# Designing a minibinder for a Bacillales dehydrogenase

How does a small protein cover exposed nonpolar side chains without stranding the polar groups beside them? This site on a dehydrogenase from Bacillales poses that problem: its strands and loops mix greasy and aromatic residues with hydroxyls, amides and charges, which are costly to bury without a partner.

Target sequence: MSQLYRITRAFQENGESEASGISLEECKAYFASKPDFTYTTVFTVKGQTTMSIEGEFFMWSFGEAQIPFRHFQGDIYVSGTNKAVIPIMMEVAGDLRADVAEA

Starting binder, 90 residues: NKEEKEKALELFRKYLKELKKKKDDQMLELIRLFLEMALEGDFDSLKSFVDEDDEAGKWLVLFIKLLKKSKDRKKLVKEFMDAVDEVLSQ

The predicted pose of the binder on its target:
Amino acid sequence: MSQLYRITRAFQENGESEASGISLEECKAYFASKPDFTYTTVFTVKGQTTMSIEGEFFMWSFGEAQIPFRHFQGDIYVSGTNKAVIPIMMEVAGDLRADVAEA
Amino acid sequence: NKEEKEKALELFRKYLKELKKKKDDQMLELIRLFLEMALEGDFDSLKSFVDEDDEAGKWLVLFIKLLKKSKDRKKLVKEFMDAVDEVLSQ
Repeated sequence: MSQLYRITRAFQENGESEASGISLEECKAYFASKPDFTYTTVFTVKGQTTMSIEGEFFMWSFGEAQIPFRHFQGDIYVSGTNKAVIPIMMEVAGDLRADVAEA
Repeated sequence: NKEEKEKALELFRKYLKELKKKKDDQMLELIRLFLEMALEGDFDSLKSFVDEDDEAGKWLVLFIKLLKKSKDRKKLVKEFMDAVDEVLSQ
């Protein structure tokens, strides 16, 4: 089965406070320096039907796929459906001084 | 209320099987992300993009109605997450 992950500071001392989590501004500043990430507030999938979700997304480009890193309430959520995301997810967690946990 | 849930799950499973058959991995990932957002209580993000006339929207409209009425939203969301895992494991 695919794993759902979050990059979080919640397991650190006082990390459960929203004020001590990963702020959206910190997240934007970090991913702005990363060439394979694109910030968007809408994740859209097109096919026979088009669906969209609003949110704070940092889309990781991997080949022809884009994999969302979603910021929400001090955490960054990432799907592990494509295992190629795991190394970059671990790098992001390390750079942000955070942990990777199952969501 | 149980009858509405079973209908929504039936529509959802049918849609998931169609997505799997077409190998529409991006839409499957979007649905998984949406259910995670719903599990964490972020329901407002989705309502802006639902079209009731859209085939993909039929299950979603029922699901959102069920979420608003549910006394245990996390349990409801987990049932739909289980349906994703079930369909993808086949």

All structures and outcomes here are computational predictions, judged at the interface, and none is measured. Each mutant is made from, and compared with, the best binder so far, called the working design.

## Ser45Thr

Does Ser45Thr reduce how well the binder holds the target?

Result: Yes, the predicted hold is reduced. Threonine adds a methyl branch at this loop position. Neither version docks convincingly, so contacts cannot explain the decline. The starting binder remains the working design.

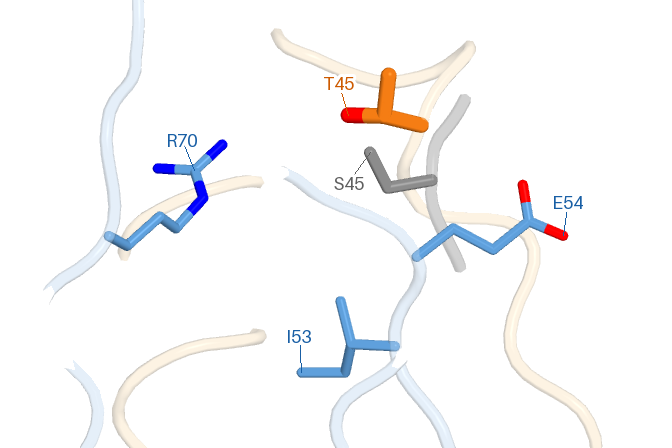
Ser45Thr, with the old side chain gray, the new one orange, and target Ile53, Glu54 and Arg70 blue. Throughout, dashed lines are the polar contacts of just the one model drawn; a bond that most other predictions lack is treated as absent in the text.

## Glu40His

If you tried Glu40His, what outcome for binding would you anticipate?

Result: Essentially no predicted change. Helix 2 trades a negative charge for a mostly neutral ring, but the binder still has no reliable placement on the target. The mutation is not kept.

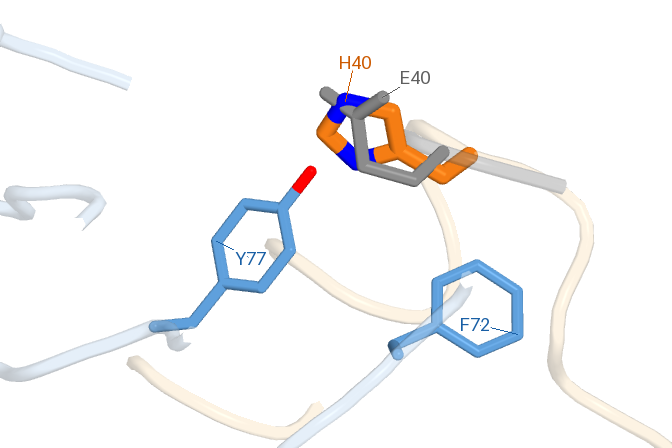
Glu40His with target Phe72 and Tyr77.

## Gln26Asp/Glu36Arg/Leu46Ala

With Gln26Asp/Glu36Arg/Leu46Ala, would the complex be more or less stable?

Result: About equally stable, as modelled. On binder helix 2, Arg36 rests against target Leu4 and Asp26 grazes target Val45. Ala46, in the binder's strand, only brushes target Met51, Ser52 and Ile53. These sparse contacts bring no advantage, and the starting binder stays.

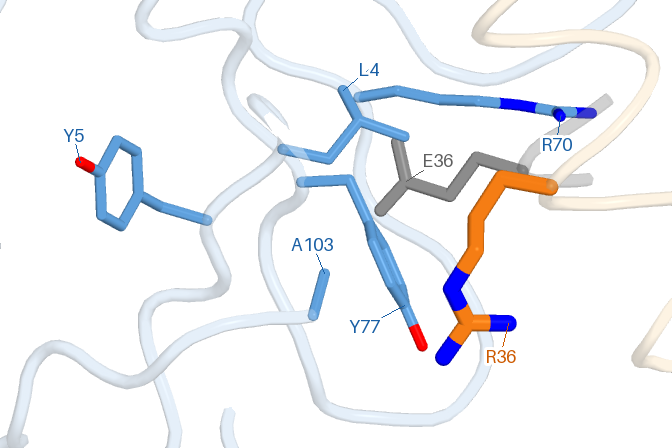
Glu36Arg with target Leu4, Tyr5, Arg70 and Tyr77.

## Glu29Arg

In your opinion, does Glu29Arg push affinity up or down?

Result: Up, by a large predicted margin. The binder now docks in a credible position, yet Arg29, on helix 2, makes no lasting target contact. Direct contacts therefore do not explain the gain, although removing a negative charge may make this helix face more acceptable to the target. This mutant becomes the working design.

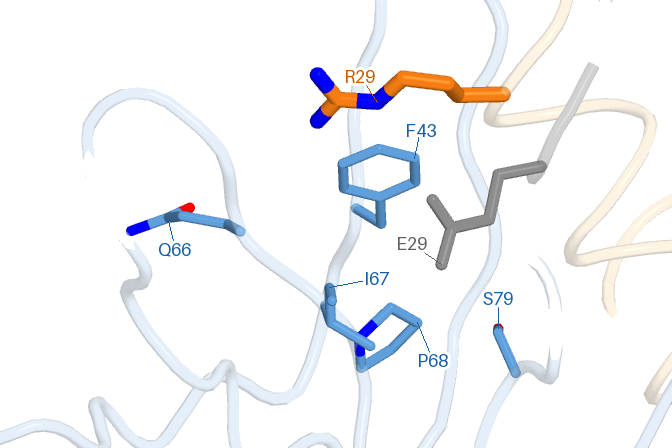
Glu29Arg with target Phe43, Gln66, Ile67 and Ser79.

## Glu36Val/Met37Leu/Ala56Leu

Does Glu36Val/Met37Leu/Ala56Leu loosen the binder's hold?

Result: Yes, the computed hold is greatly reduced. In the working design, helix 2 sets Glu36 against target Leu4 and Ser79, hydrogen bonding to the latter, and Met37 against target Ile53, Phe57 and Arg70. Binder Ala56, on helix 3, skims target Met51. The mutant has no dependable placement. Losing a polar partner and shortening both helix 2 side chains could contribute, but the effects are not separated. All three mutations are dropped.

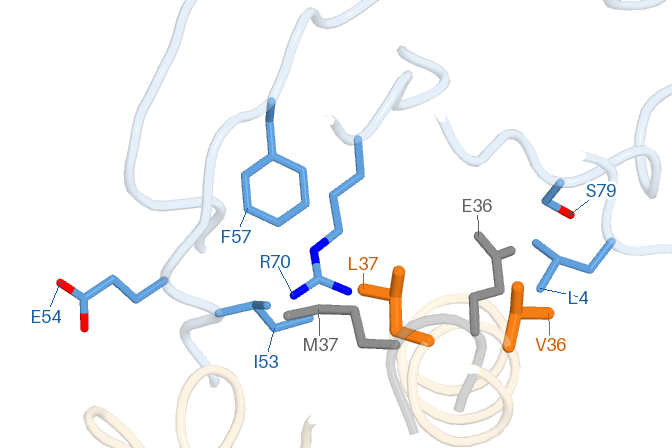
Met37Leu and Glu36Val with target Leu4, Ile53, Phe57, Arg70 and Ser79.

## Leu30Ile/Val50Trp/Asp54Asn

What would you expect Leu30Ile/Val50Trp/Asp54Asn to do to binding?

Result: A predicted decline. On helix 2, Ile30 keeps leucine's contacts with target Phe43, Val45, Met51 and Ile53. In the binder's loop, Trp50 loses valine's faint touch on target Met51, and Asn54 loses aspartate's hydrogen bond to target Thr49. Binder Arg32 gains a hydrogen bond to target Ser79. The loop losses are plausible causes, though none is isolated, and the working design stands.

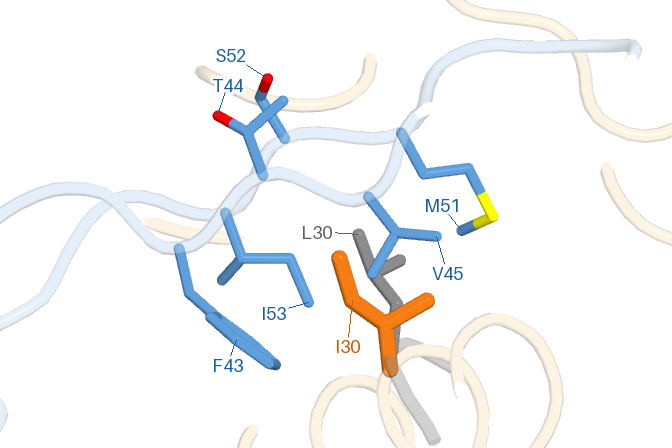
Leu30Ile with target Phe43, Val45, Met51 and Ile53.

## Met37Leu

If Met37Leu went in alone, would the complex be more or less stable?

Result: Less stable, by prediction. From helix 2, methionine reaches target Ile53, Phe57 and Arg70, whereas leucine meets only Arg70. Both are nonpolar, so the likely difference is shape: a long, flexible chain can reach surfaces that a shorter, forked one misses. The binder keeps Met37.

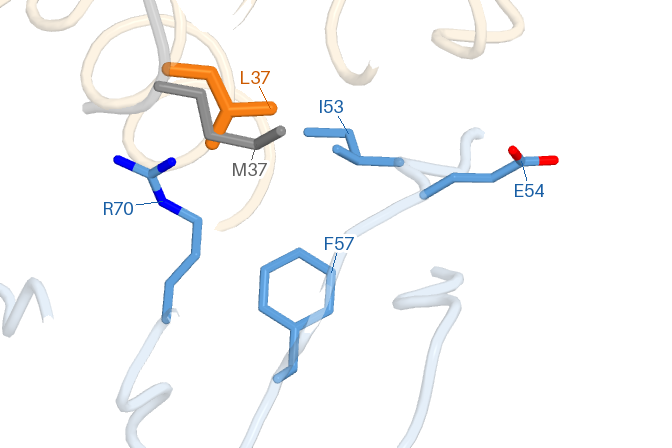
Met37Leu with target Ile53, Glu54, Phe57 and Arg70.

## Glu36Arg

Does Glu36Arg alone move affinity up or down?

Result: Sharply down, in the model. Binder Glu36 lies against target Leu4 and hydrogen bonds to target Ser79, and with arginine the docking becomes uncertain. The longer, oppositely charged side chain probably fits this arrangement poorly. Its earlier appearance in a neutral triple mutant involved a binder with no settled placement to lose. Glutamate stays.

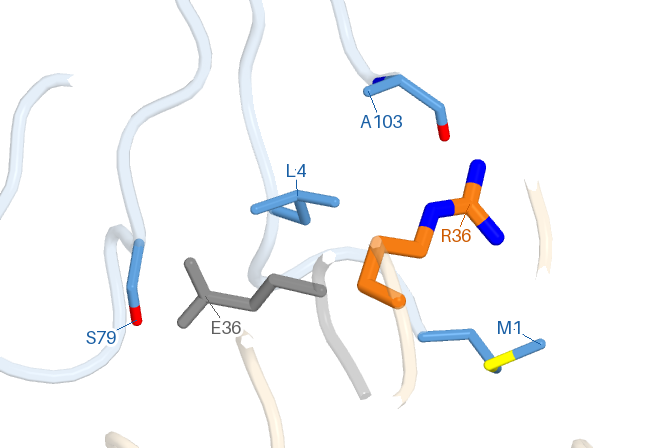
Glu36Arg with target Met1, Leu4, Ser79 and Ala103.

## Arg29Phe/Arg32His/Leu46Phe

Does Arg29Phe/Arg32His/Leu46Phe weaken the hold on the target?

Result: Yes, the predicted hold is far weaker. Beforehand, binder Arg29 has no steady partner, binder Arg32 hydrogen bonds to the backbone of target Gln3, and binder Leu46 covers target Met51 and Ile53. With three rings in their place, no trustworthy complex emerges. Rigid side chains may crowd the interface, but no single mutation can be blamed. None is kept.

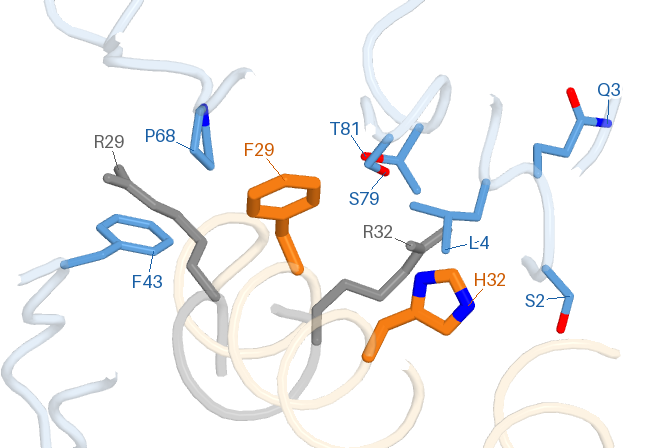
Arg29Phe and Arg32His with target Gln3, Phe43, Pro68 and Ser79.

## Phe49Glu

What outcome for binding would you anticipate from Phe49Glu?

Result: A predicted improvement. The loop phenylalanine only grazes target Thr50 and Ser52, and glutamate finds no steady partner, but neighbouring binder Ser48 now settles against target Met51. Replacing a little-used aromatic ring with a water-friendly group may let this segment lie better along the target. Glu49 joins Arg29 in the working design.

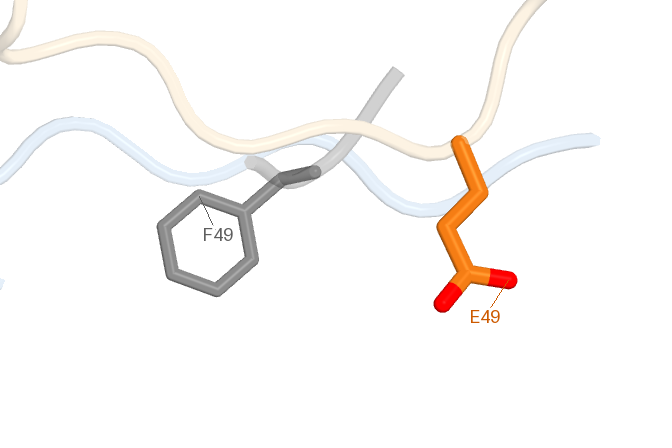
Phe49Glu, with the old binder laid onto the new pose and no target residue near enough to draw.

## Phe34Ile

Would Phe34Ile make the complex more or less stable?

Result: Much less stable, as computed. On helix 2, isoleucine presses against target Ile53, which phenylalanine hardly reaches, and binder Asp42 gains a salt bridge to target Arg70. However, the binder shifts. Its Lys47 loses backbone pairing with target Ser52, its Arg32 releases target Gln3, and its Ser48 leaves target Met51. A closer local fit apparently costs the wider alignment, so Phe34 stays.

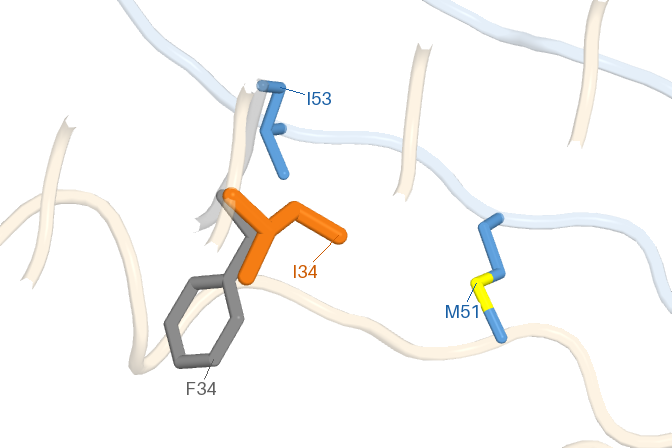
Phe34Ile with target Met51 and Ile53.

## Leu30Gln/Asp54His/Leu60Thr

Which way does Leu30Gln/Asp54His/Leu60Thr push affinity?

Result: Neither direction, the prediction suggests. Of leucine's nonpolar partners, binder Gln30 retains only target Val45, but it hydrogen bonds to the backbone of target Gln66. Two marginal binder positions engage: His54 meets target Gln48, and Thr60, on helix 3, meets target Thr49 and Met51. The binder shifts, gaining a hydrogen bond from its Tyr15 to the backbone of target Thr49 while its Gln26, Met27 and Arg32 lose contacts. Gains seem to offset losses, and the mutant is set aside.

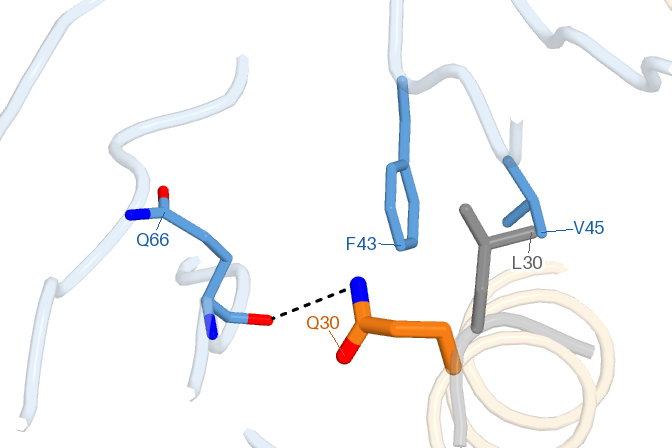
Leu30Gln with target Phe43, Val45 and Gln66, the old binder laid onto the new pose.

## Leu30Ala/Leu46Tyr/Lys78Asp

Does Leu30Ala/Leu46Tyr/Lys78Asp reduce the binder's grip?

Result: Yes, the modelled grip falls steeply. Binder Ala30 keeps target Val45 but gives up Phe43, Met51 and Ile53. Binder Tyr46 keeps target Ile53 but loses Met51, and position 78, on helix 4, remains peripheral. The binder moves, and its Gln26 and Met27 lose packing too. Thinner coverage of the nonpolar patch may outweigh new hydrogen bonds from binder Arg32 to target Met1 and Thr81, though the mutations are not separated. The working design is unchanged.

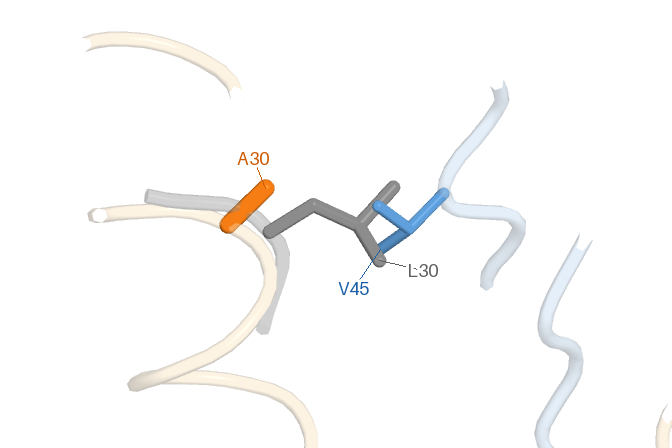
Leu30Ala with target Val45, the old binder laid onto the new pose.

## Asp85Glu

If you tried Asp85Glu, how would you expect binding to respond?

Result: A large predicted decline. On helix 4, aspartate hydrogen bonds to target Gln3, while glutamate merely brushes target Met1 and Ser2. Binder Arg32 and Met81 also lose target Gln3, and binder Glu36 loses its packing against target Ser79. The charge is identical, so one extra methylene seems enough to upset the network around the target's N-terminus. Aspartate stays.

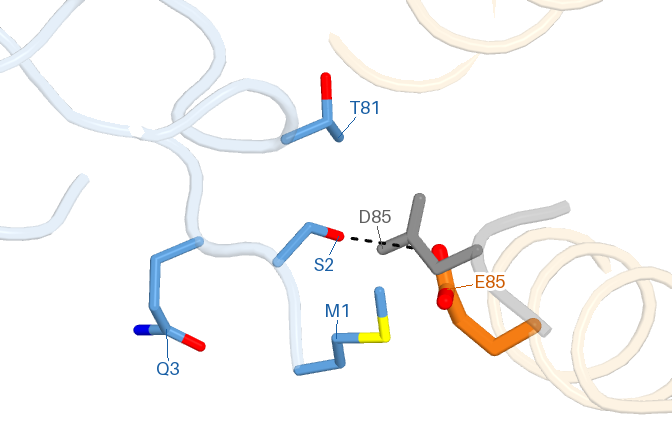
Asp85Glu with target Met1, Ser2, Gln3 and Thr81.

## Met27Lys/Asp42Ser/Lys47Arg

If Met27Lys/Asp42Ser/Lys47Arg went in, would the complex gain or lose stability?

Result: It is predicted to be far less stable. In the working design, Met27 on helix 2 covers target Val45 and Met51, and loop residue Asp42 touches target Phe72. Binder Lys47 pairs its backbone with target Ser52 and leans on target Glu54. The mutant cannot be placed reliably. Putting lysine's charge against a nonpolar patch is a reasonable but unproven suspect. All three mutations are discarded.

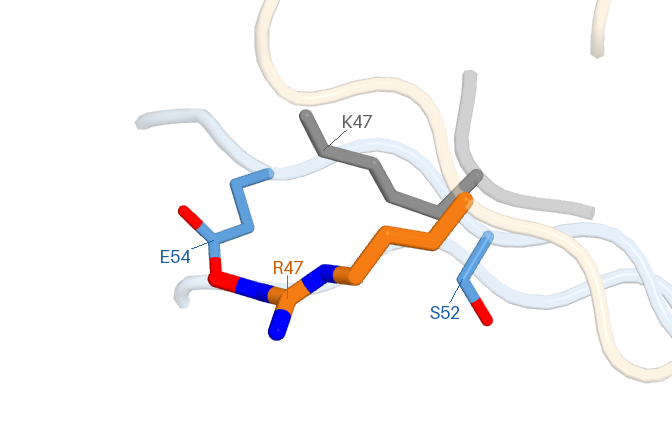
Lys47Arg with target Ser52 and Glu54.

## Leu33Asp

Would you say Leu33Asp raises or lowers affinity?

Result: It lowers predicted affinity. Leucine, on helix 2, contacts target Ile53 and Phe57. Aspartate instead meets target Pro68 and hydrogen bonds to target Ser79 and Thr81. The binder shifts and picks up other contacts, but its Met27 and Leu30 leave target Met51 and its Gln26 leaves target Val45. The new bonds probably fail to repay that lost packing and the cost of stripping water from a carboxylate. The mutation is dropped.

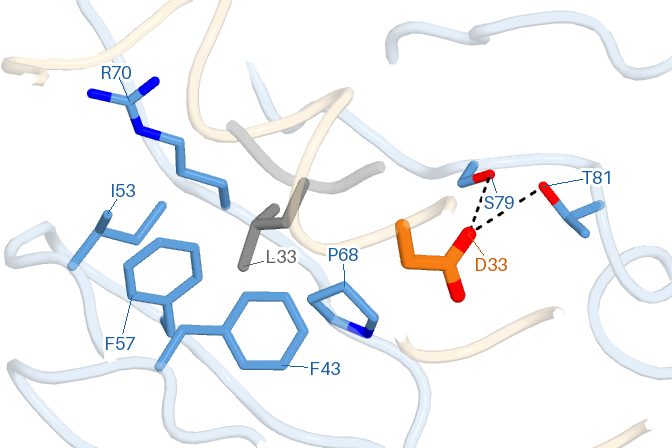
Leu33Asp with target Ile53, Phe57, Pro68, Ser79 and Thr81.

## Arg32Ile/Leu33Ile/Glu40Lys

Does Arg32Ile/Leu33Ile/Glu40Lys lessen the binder's hold?

Result: Yes, the computed hold is reduced. Along helix 2, Ile32 replaces a hydrogen bond to the backbone of target Gln3 with packing against Gln3 and Leu4. Binder Ile33 keeps target Ile53 and trades Phe57 for Pro68, while binder Lys40 keeps target Tyr77 but loses Phe72. Binder Glu36 also releases target Ser79, though binder Gln26 gains a hydrogen bond to target Gln66. The losses may outweigh the gains, with no single cause established. The working design stands.

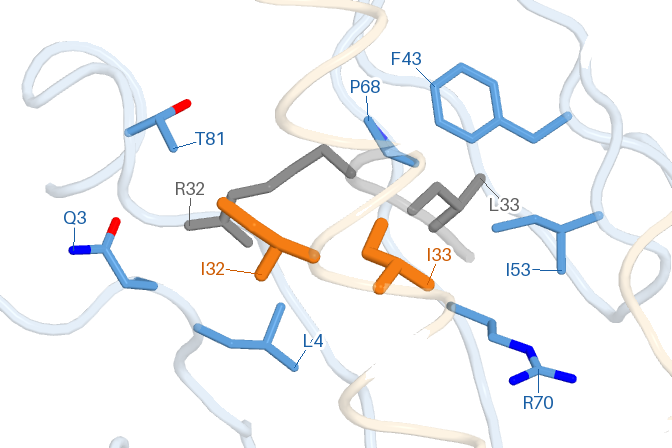
Leu33Ile and Arg32Ile with target Gln3, Leu4, Ile53 and Pro68.

## Arg29Met/Arg32Gln/Leu33His

What do you anticipate for binding with Arg29Met/Arg32Gln/Leu33His?

Result: A large predicted improvement. Where binder Arg29 only skims target Phe43 and Gln66, methionine lies against target Ile67 and Ser79. Binder Gln32 gives up arginine's bond to target Gln3, but touches target Met1 and hydrogen bonds to target Ser79, Thr81 and the Ser2 backbone. Binder His33 exchanges leucine's partners, target Ile53 and Phe57, for target Tyr77.

Elsewhere, binder Gln26 bonds to the backbone of target Gln66, and binder Phe34 and Leu35 engage target Ile53 and Met1, respectively. Binder Glu36 loses target Ser79, and binder Glu40 loses target Tyr77. A neutral amide both donates and accepts hydrogen bonds, which plausibly suits this hydroxyl-rich corner, but the credit belongs to the three mutations together. All enter the working design.

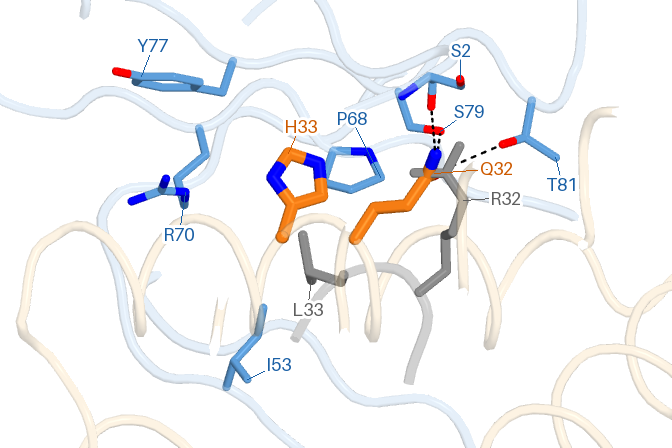
Leu33His and Arg32Gln with target Ser2, Tyr77, Ser79 and Thr81.

## Leu30Val

With Leu30Val, would the complex be more or less stable?

Result: About equally stable, by prediction. Valine still reaches target Phe43, Val45, Met51 and Ile53. Binder Met29 gains target Phe43, and binder Ile31 and Phe34 gain target Met51, while strand residues Leu46 and Ser48 of the binder lose some packing. Neighbours appear to compensate for the smaller side chain. Leucine is retained.

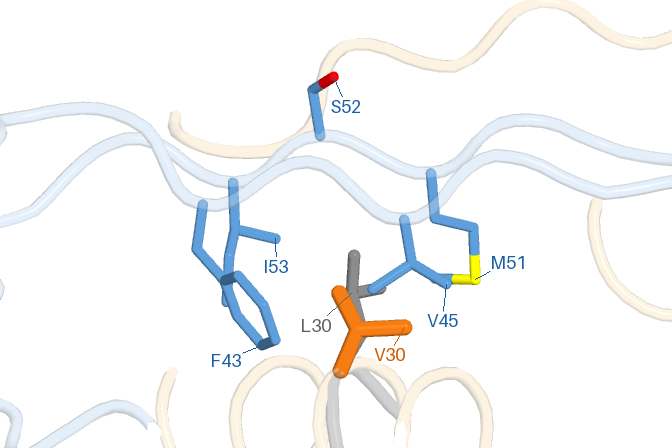
Leu30Val with target Phe43, Val45, Met51 and Ile53.

## Glu29Met/Arg32Gln/Leu33His/Phe49Glu

The best design overall carries these four mutations, with position 29 reached by way of arginine. It is confidently placed on the target and predicted to bind far better than the start.

Final sequence: NKEEKEKALELFRKYLKELKKKKDDQMLMLIQHFLEMALEGDFDSLKSEVDEDDEAGKWLVLFIKLLKKSKDRKKLVKEFMDAVDEVLSQ

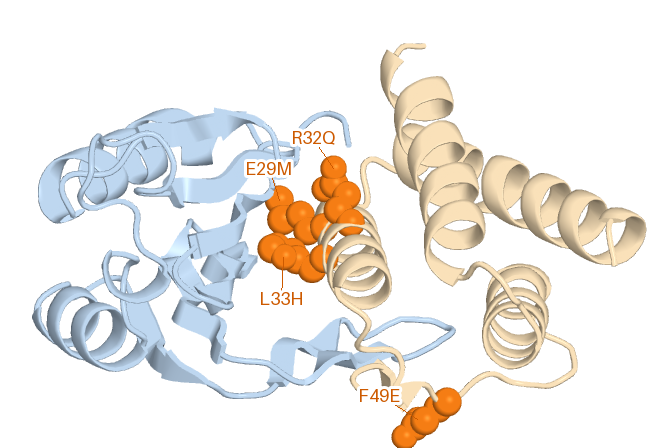
The final complex, with the target pale blue, the binder pale orange, and side chains that differ from the start as orange spheres.

## What this target wants from a binder

The predictions favor nonpolar cover for target Phe43, Val45, Met51 and Ile53, supplied by binder Met27, Leu30, Phe34 and Met37 on helix 2 and Leu46 on the strand. Shape matters: position 30 tolerates valine, but 34 prefers phenylalanine to isoleucine, and 37 prefers methionine to leucine. Alongside, the backbones of binder Ser45, Lys47 and Glu49 pair with target Glu54, Ser52 and Thr50, and position 49 does better with glutamate than phenylalanine.

Near target Tyr77, Ser79 and Thr81, the predictions favor the largely neutral binder combination of Met29, Gln32 and His33. Acidic binder residues complete the interface: Glu36 against target Leu4 and Tyr77, Glu40 in a salt bridge with target Arg70, Asp54 bonded to target Thr49, and the short Asp85 bonded to target Ser2.

In the binder, the predictions argue against glutamate at 29 or 85, aspartate at 33 and arginine at 36, and against new contacts that come at the price of the nonpolar cover or the backbone pairing.